# Side-chain swaps in a minibinder against GTP cyclohydrolase

The target is GTP cyclohydrolase from Oxalobacteraceae.

Target sequence: MFIISFTYTKSASEIDPLLTAHRQYLQEHFASGSFVMSGRKVPRNGGIILVDAMERADVEAIMQEDPYFIGDVATYEITEFVPSMTAEILSSFQPVKQN

Starting minibinder: SEHERVYEELKELMREFQKAVRKGDVKEAKAVLKKISKLITKHLKELFPEEYDEAERQIQVYINSEKPDAPFPAQAIKRLGRRLKDYIEANR

Computed backbone of the complex, before any changes:
């Protein structure tokens, strides 16, 4: 699984016009099953997206569709991790045959 | 290898499925899942029976639904795909 962490590099006046398109982008990837969770950072300087994908390259392609990426209003980092431990409500994300 | 070819094909079919879902093209999304079912049944059922059974179950739920929900088959297929990837890497 993957985490996209993005951090704003522009002012609110440059970011706010992209918000509706950014939310549409998130909704499409939630509907297809790529995005599991998203939220704003605290302090409010960017966002985090939890991504379920087979390859890092797929996550990079999805990230490049973000209106915030296209509009160059944020920097992006991608972290891969294995969800070896989860709460019960998220147990479907654990690898099979976990010991 | 044959397993590497199967993995590459599964990646492409998953991309096609998710693209069809994003377009709202339910008929195409079901058609792609039928292709995925055929691929995984032929090559992966015996290797990874647990991951296969769950993926096939979720594929059939989607195909037979009037209001299908893509995250369920998508998650199950990706889980099977990651198992195949790990198997390929362990046997290089």
């Amino acid at each position: 699984m993957f985490i996209i962490s993005f951090t704003y590099t522009k002012s609110a006046s440059e970011i706010d016009p992209l918000l509706t398109a950014h939310r549409q982008y998130l909704q499409e990837h939630f509907a297809s099953g790529s995005f599991v969770m998203s939220g704003r950072k605290v302090p409010r300087n960017g966002g985090i997206i939890l991504v379920d994908a087979m390859e890092r390259a797929d996550v990079e392609a999805i990230m490049q569709e973000d209106p915030y990426f296209i509009g160059d209003v944020a920097t992006y980092e991608i972290t891969e991790f294995v969800p070896s431990m989860t709460a019960e409500i998220l147990s479907s994300f654990q690898p099979v045959k976990q010991n | 290898s044959e397993h590497e070819r199967v993995y590459e094909e599964l990646k492409e079919l998953m991309r096609e499925f998710q693209k069809a879902v994003r377009k709202g093209d339910v008929k195409e999304a079901k058609a792609v899942l039928k292709k995925i079912s055929k691929l995984i049944t032929k090559h992966l059922k015996e290797l990874f029976p647990e991951e296969y059974d769950e993926a096939e179950r979720q594929i059939q739920v989607y195909i037979n639904s009037e209001k299908p929900d893509a995250p369920f088959p998508a998650q199950a297929i990706k889980r099977l795909g990651r198992r195949l990837k790990d198997y390929i890497e362990a046997n290089r």

Every structure here is a model, and each gain, loss or tie in binding is computed rather than measured.

## Step 1: L10→V + R22→H + Q75→N

The starting design is our template, the best binder so far. On its first helix, L10 rests on target M54, while R22 lies against E28 and H29 and forms salt bridges with E28 and E65. On helix 4, Q75 hydrogen-bonds to target S92 and touches F93.

In silico, this variant's affinity declines relative to the template. V10 still reaches M54, but H22 loses the salt bridges and N75 the hydrogen bond. The shorter replacements probably fall short of their polar partners.

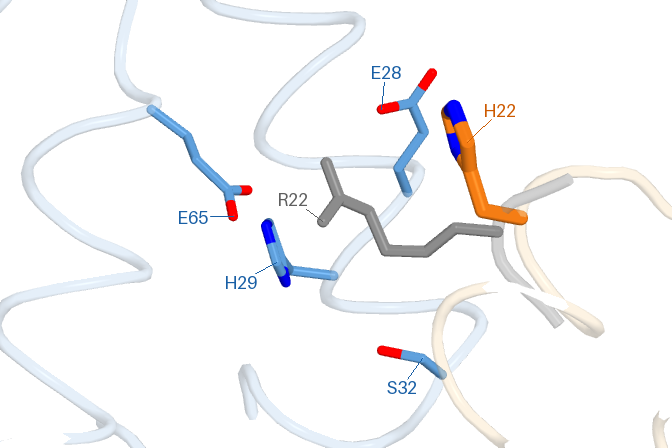
The R22→H swap near target E28, H29 and E65, with the old side chain gray, the new one orange and target residues blue. These views use one predicted model apiece and draw its polar contacts as dashes; only those that persist from model to model count as bonds in the text.

## Step 2: Y7→L + A70→Y

Binder Y7 leans on target M54 and E55 and hydrogen-bonds to E55; A70 sits against S32.

Applied to the template, the pair is predicted to be detrimental to binding. L7 makes no lasting contact, and Y70 only grazes target F30 and G33. Either the lost anchor or the added bulk could be responsible.

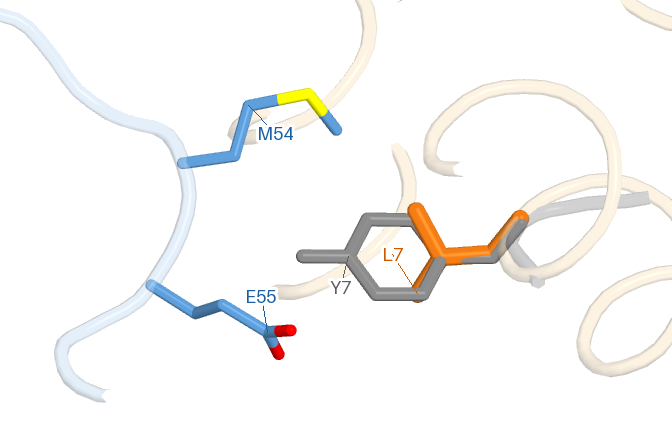
Y7→L beside target M54 and E55.

## Step 3: R15→Q + A70→F

Binder R15 forms a salt bridge with target D58, and A70 contacts S32.

Once these swaps are made, the modelled binder holds the target far more loosely. Q15 offers D58 only a neutral hydrogen bond, and F70 merely brushes A31. Neither aromatic tried at 70 finds a seat, suggesting that this spot suits a small residue.

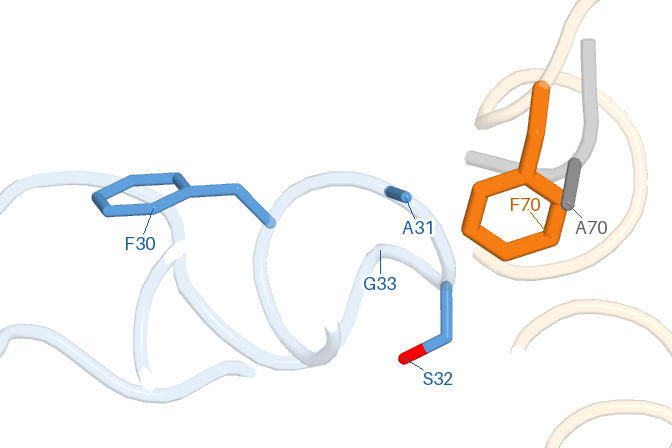
A70→F alongside target residues F30 through G33.

## Step 4: K11→R + V21→P

Binder K11 lies across target M54 and E55, pairing with the E55 carboxylate. V21 touches S32.

In this variant, predicted recognition of the target is poorer. R11 moves its salt bridge to D58, while P21 and A70 both come away from S32. Proline cannot donate a helical backbone hydrogen bond, making it the likelier culprit.

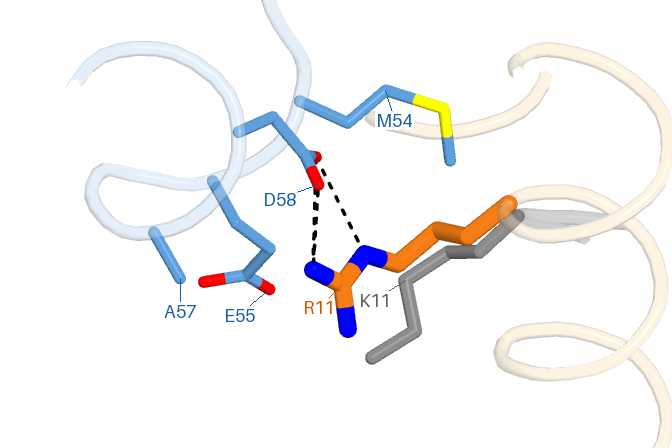
K11→R near target M54, E55 and D58.

## Step 5: A70→Y + Q75→L

A70 meets target S32, and Q75 engages S92 and F93.

With these swaps, the binder is expected to grip the target less well. Y70 again skims the surface, and L75 keeps F93 but cannot hydrogen-bond to S92. Greasy contact alone may be insufficient at 75, though the tyrosine clouds the comparison.

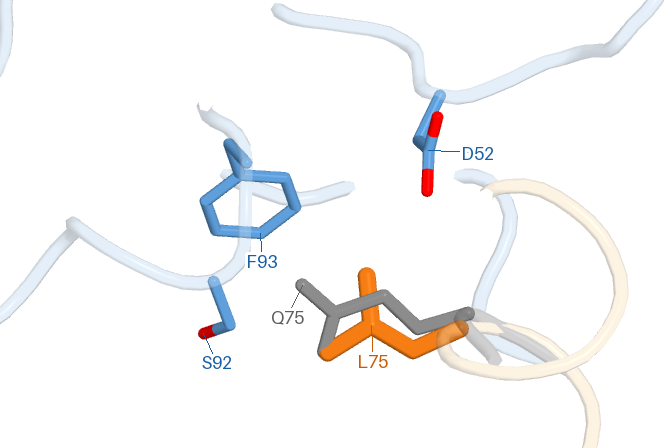
Q75→L next to target S92 and F93.

## Step 6: Q18→E + Q75→R

Binder Q18 rests on target S32 and hydrogen-bonds to its backbone and to S34. Q75 bonds to S92 beside F93.

The variant's computed affinity improves, and it becomes the template. E18 retains the S34 bond but gives up the backbone one. R75 keeps the S92 bond and now lies against both S92 and F93. Arginine's long stem and polar tip plausibly suit this pair, although E18 may share the credit.

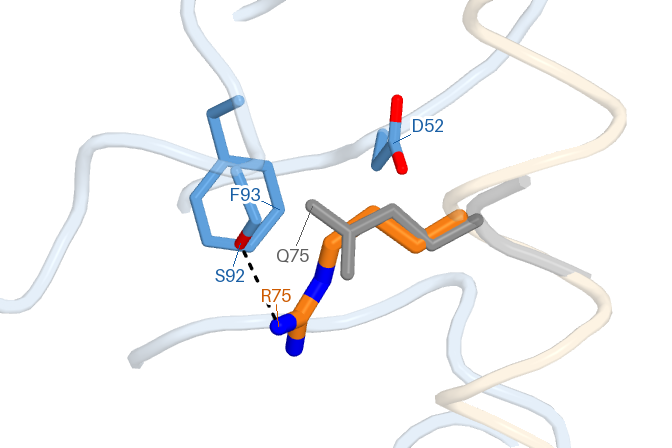
Q75→R next to target S92 and F93.

## Step 7: E18→S + K78→W

E18 contacts target S32 and S34. Binder K78 lies along target D52, A53 and M54, hydrogen-bonding to the D52 backbone.

These swaps are predicted to be highly detrimental. S18 disengages. W78 spreads onto G33 and S34 but forfeits the backbone bond, and R75 lets go of S92. The indole touches more surface, apparently without making up for the lost polar contacts.

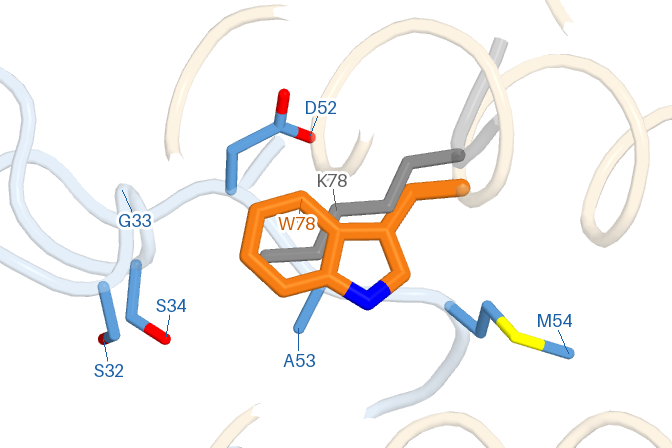
K78→W among target G33, S34, D52, A53 and M54.

## Step 8: R79→E + R83→E

On helix 4, R79 donates a hydrogen bond to the backbone of target Q94; R83 has no regular partner.

After both charge reversals, the binder is expected to hold much more loosely. E79 touches V96 but cannot replace the donor, and E83 remains unengaged. Added negative charge is probably also unwelcome against so acidic a site.

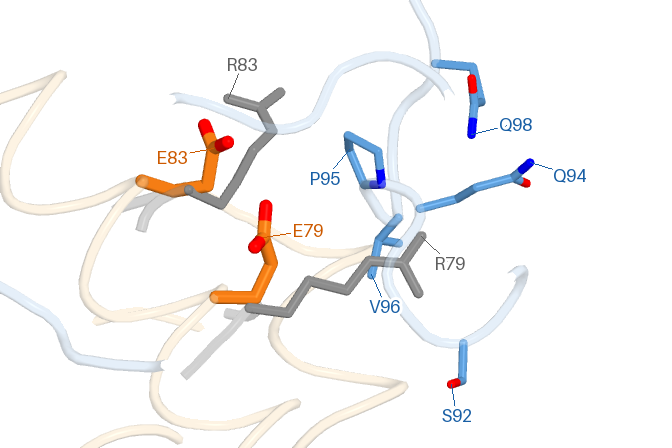
R79→E + R83→E near target Q94, P95 and V96.

## Step 9: E18→N + E50→G

E18 hydrogen-bonds to target S34, and E50, on helix 3, has come to touch V96 in this template.

Modelled recognition is poorer. N18 hardly reaches S32 or S34, and G50 leaves V96. A neutral amide may hold the serines less well than a carboxylate, and glycine may loosen the helix.

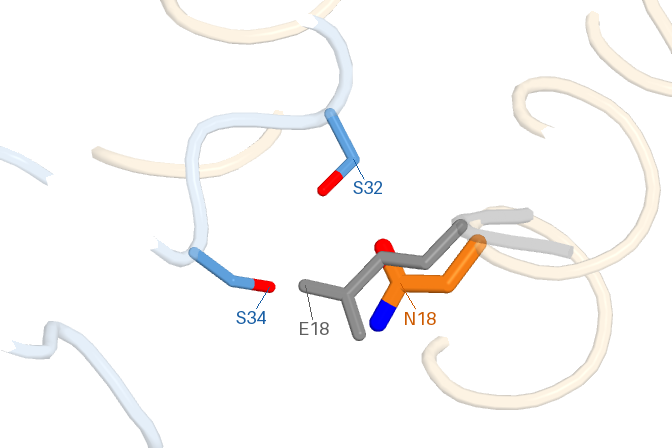
E18→N facing target S32 and S34.

## Step 10: K11→R + E18→D

K11 pairs with target E55, while E18 touches S32 and bonds to S34.

With this pair, the binder is predicted to grip better, and the variant takes over as template. D18 hydrogen-bonds to both serines, and K78 gains a bond to S34. R11 again bridges to D58 while covering M54 and E55. The short carboxylate seems well matched to the serine hydroxyls. Arginine's success in this company also points toward proline as the trouble in step 4.

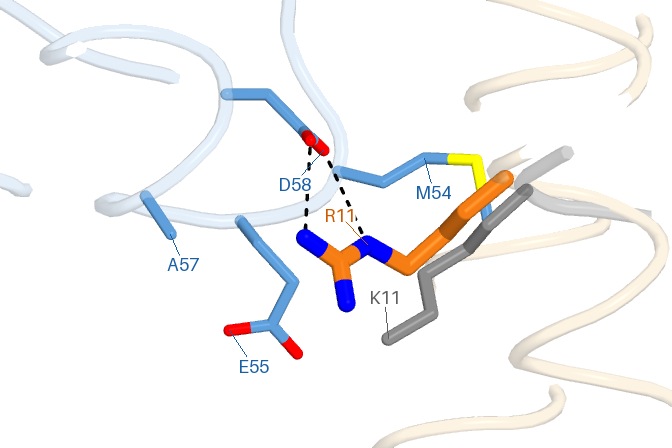
K11→R near target M54, E55 and D58.

## Step 11: Y7→F + R22→A

Y7 now hydrogen-bonds to both target E55 and the M54 backbone. R22 bridges to E28 and E65.

Computed affinity falls below the template's. F7 preserves the packing but has no hydroxyl to bond with, and A22 loses touch with the target. D18 also drops its S32 bond. Shedding these polar links likely explains the decline.

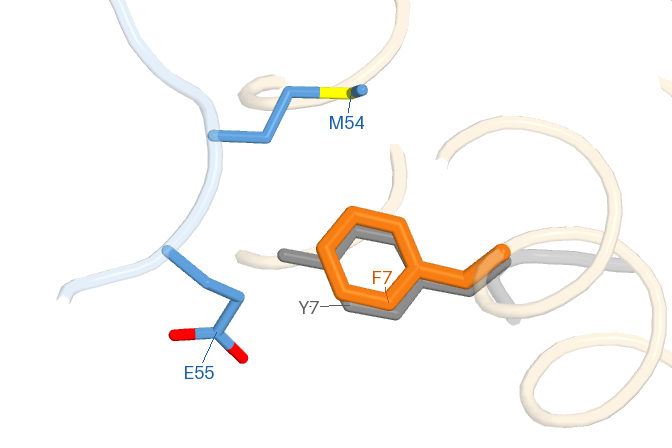
Y7→F beside target M54 and E55.

## Step 12: D18→V + E51→Q

D18 bonds to target S32 and S34; E51, on helix 3, rests on V96.

The combination is predicted to harm binding. Q51 keeps V96, whereas V18 touches S32 without any hydrogen bond, and K78 loses S34 too. That makes the valine the stronger suspect.

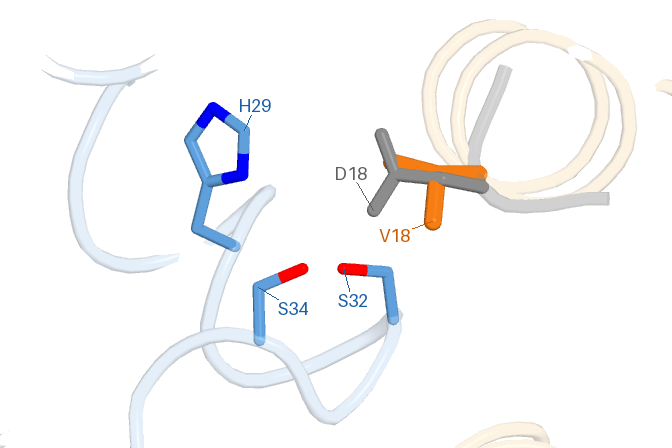
D18→V facing target S32 and S34.

## Step 13: R11→E + R22→I + E51→D

R11 pairs with target D58, R22 pairs with E28 and E65, and E51 touches V96.

So altered, the binder attaches far more weakly in the model. E11 puts negative charge beside D58, I22 retains only a touch on E28, and D51 stays on V96. Replacing attraction with repulsion while stripping other salt bridges probably accounts for the large drop.

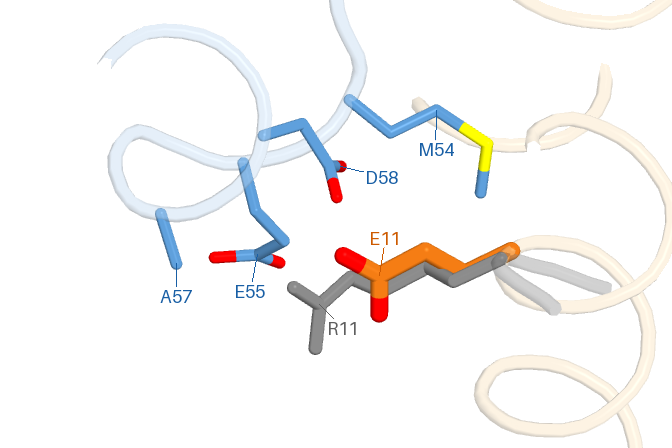
R11→E near target E55 and D58.

## Step 14: R22→L + R75→M

R22 engages target E28, H29 and E65, while R75 bonds to S92 and lies against F93.

Predicted recognition is much poorer. L22 still touches E28, and M75 still covers S92 and F93, but their polar interactions vanish, as do D18's bonds to the serines. Hydrophobic stand-ins appear to reproduce only the stem of arginine.

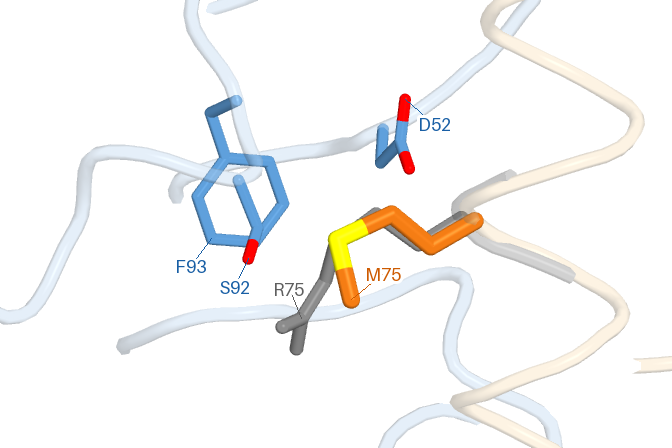
R75→M next to target S92 and F93.

## Step 15: E51→R + G81→A + R82→N

Binder E51 touches target V96, and G81 scarcely meets M54. R82 forms a salt bridge with D52 and bonds to the A53 backbone.

With all three, the expected grip improves, giving a new template. R51 hydrogen-bonds to the Q94 backbone, A81 settles on M54, and N82 meets P95. Binder R79 takes over the D52 salt bridge and M14 gains M54, though R22 loses its bridge to E28. Alanine plausibly fills a gap and steadies helix 4, but no swap is tested alone.

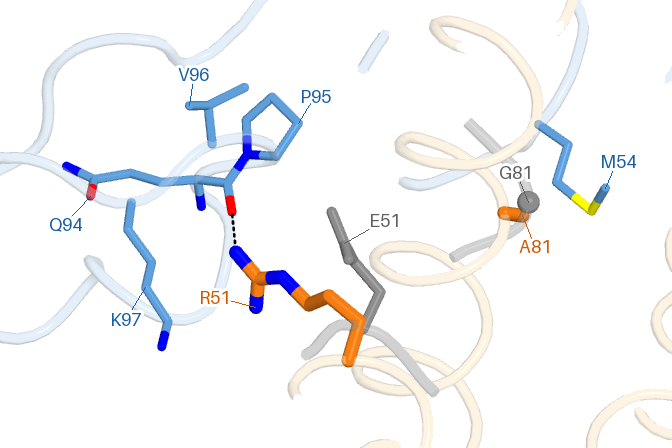
E51→R + G81→A with target M54 and Q94 through K97.

## Step 16: L10→I + M14→V

Binder L10 now only grazes target M54, while M14 sits against it.

In silico, affinity is on par with the template, which stays in place. I10 and V14 both contact M54, so this patch seems tolerant of modest hydrophobic exchanges.

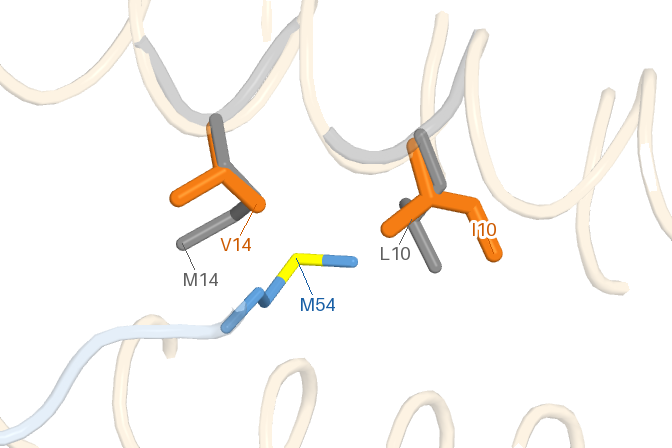
L10→I + M14→V around target M54.

## Step 17: D18→S + R51→Y + P71→S

D18 bonds to target S32 and S34, and R51 to the Q94 backbone. Binder P71 nestles against A31 and G33.

This set is predicted to be detrimental. S18 bonds only to S32, Y51 shifts to V96 and its backbone, and S71 barely reaches its neighbours. R79 also loses D52. A weaker hold on the A31–S34 stretch is one likely cause.

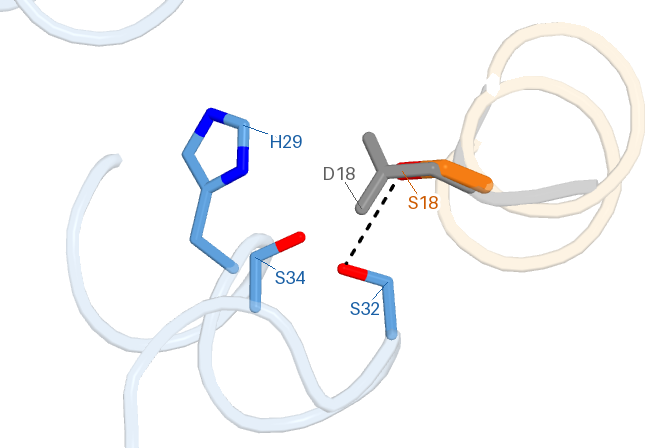
D18→S facing target S32 and S34.

## Step 18: L10→F + P71→A

L10 is at the fringe of target M54, and P71 contacts A31 and G33.

With these swaps in place, modelled binding is looser. F10 reaches M54, but A71 retreats from A31 and G33, much as serine did. The proline ring probably supplies a close fit that neither replacement matches.

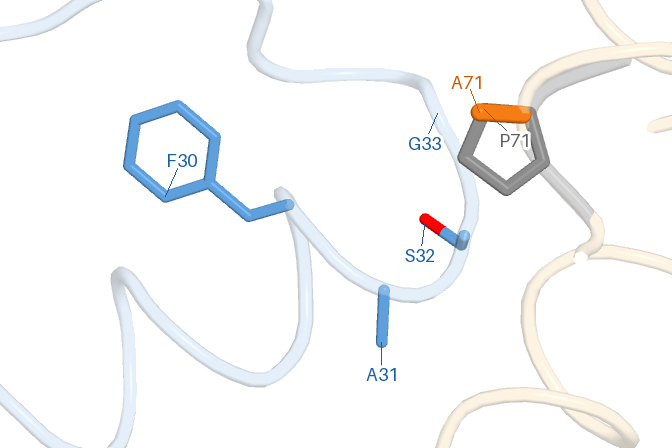
P71→A alongside target A31 and G33.

## The final design

The best design is the step 15 template, predicted to bind far better than the start, with a confidently modelled interface. It carries K11→R + Q18→D + E51→R + Q75→R + G81→A + R82→N.

Final minibinder: SEHERVYEELRELMREFDKAVRKGDVKEAKAVLKKISKLITKHLKELFPERYDEAERQIQVYINSEKPDAPFPARAIKRLANRLKDYIEANR

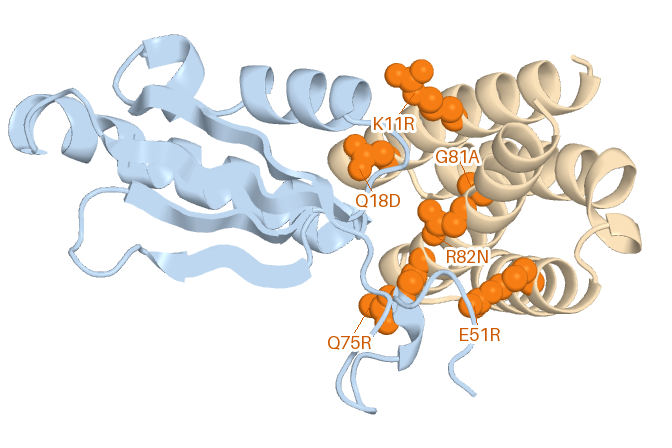
The final complex, with the target pale blue, the binder pale orange and side chains that differ from the start as orange spheres.

## What this target wants

Since swaps came in groups, these preferences are inferences. The predictions favor long, basic binder side chains opposite the target's acids: R11 for D58, R22 for E65, R79 for D52 and K85 for E55. They also favor hydrogen-bond donors, with Y7 at M54 and E55, K78 at the D52 backbone, R75 at S92 and R51 at the Q94 backbone.

Against target A31–S34, the preferred arrangement is aspartate at binder position 18 for the serines, with compact V21, A70 and P71 alongside. Target M54 suits nonpolar neighbours such as A81 and M14, with some latitude at 10 and 14.

The models argue against acids at 11 or at 79 and 83 together, bulky aromatics at 70 or 78, proline at 21, and hydrophobic replacements for the polar residues at 18, 22 and 75.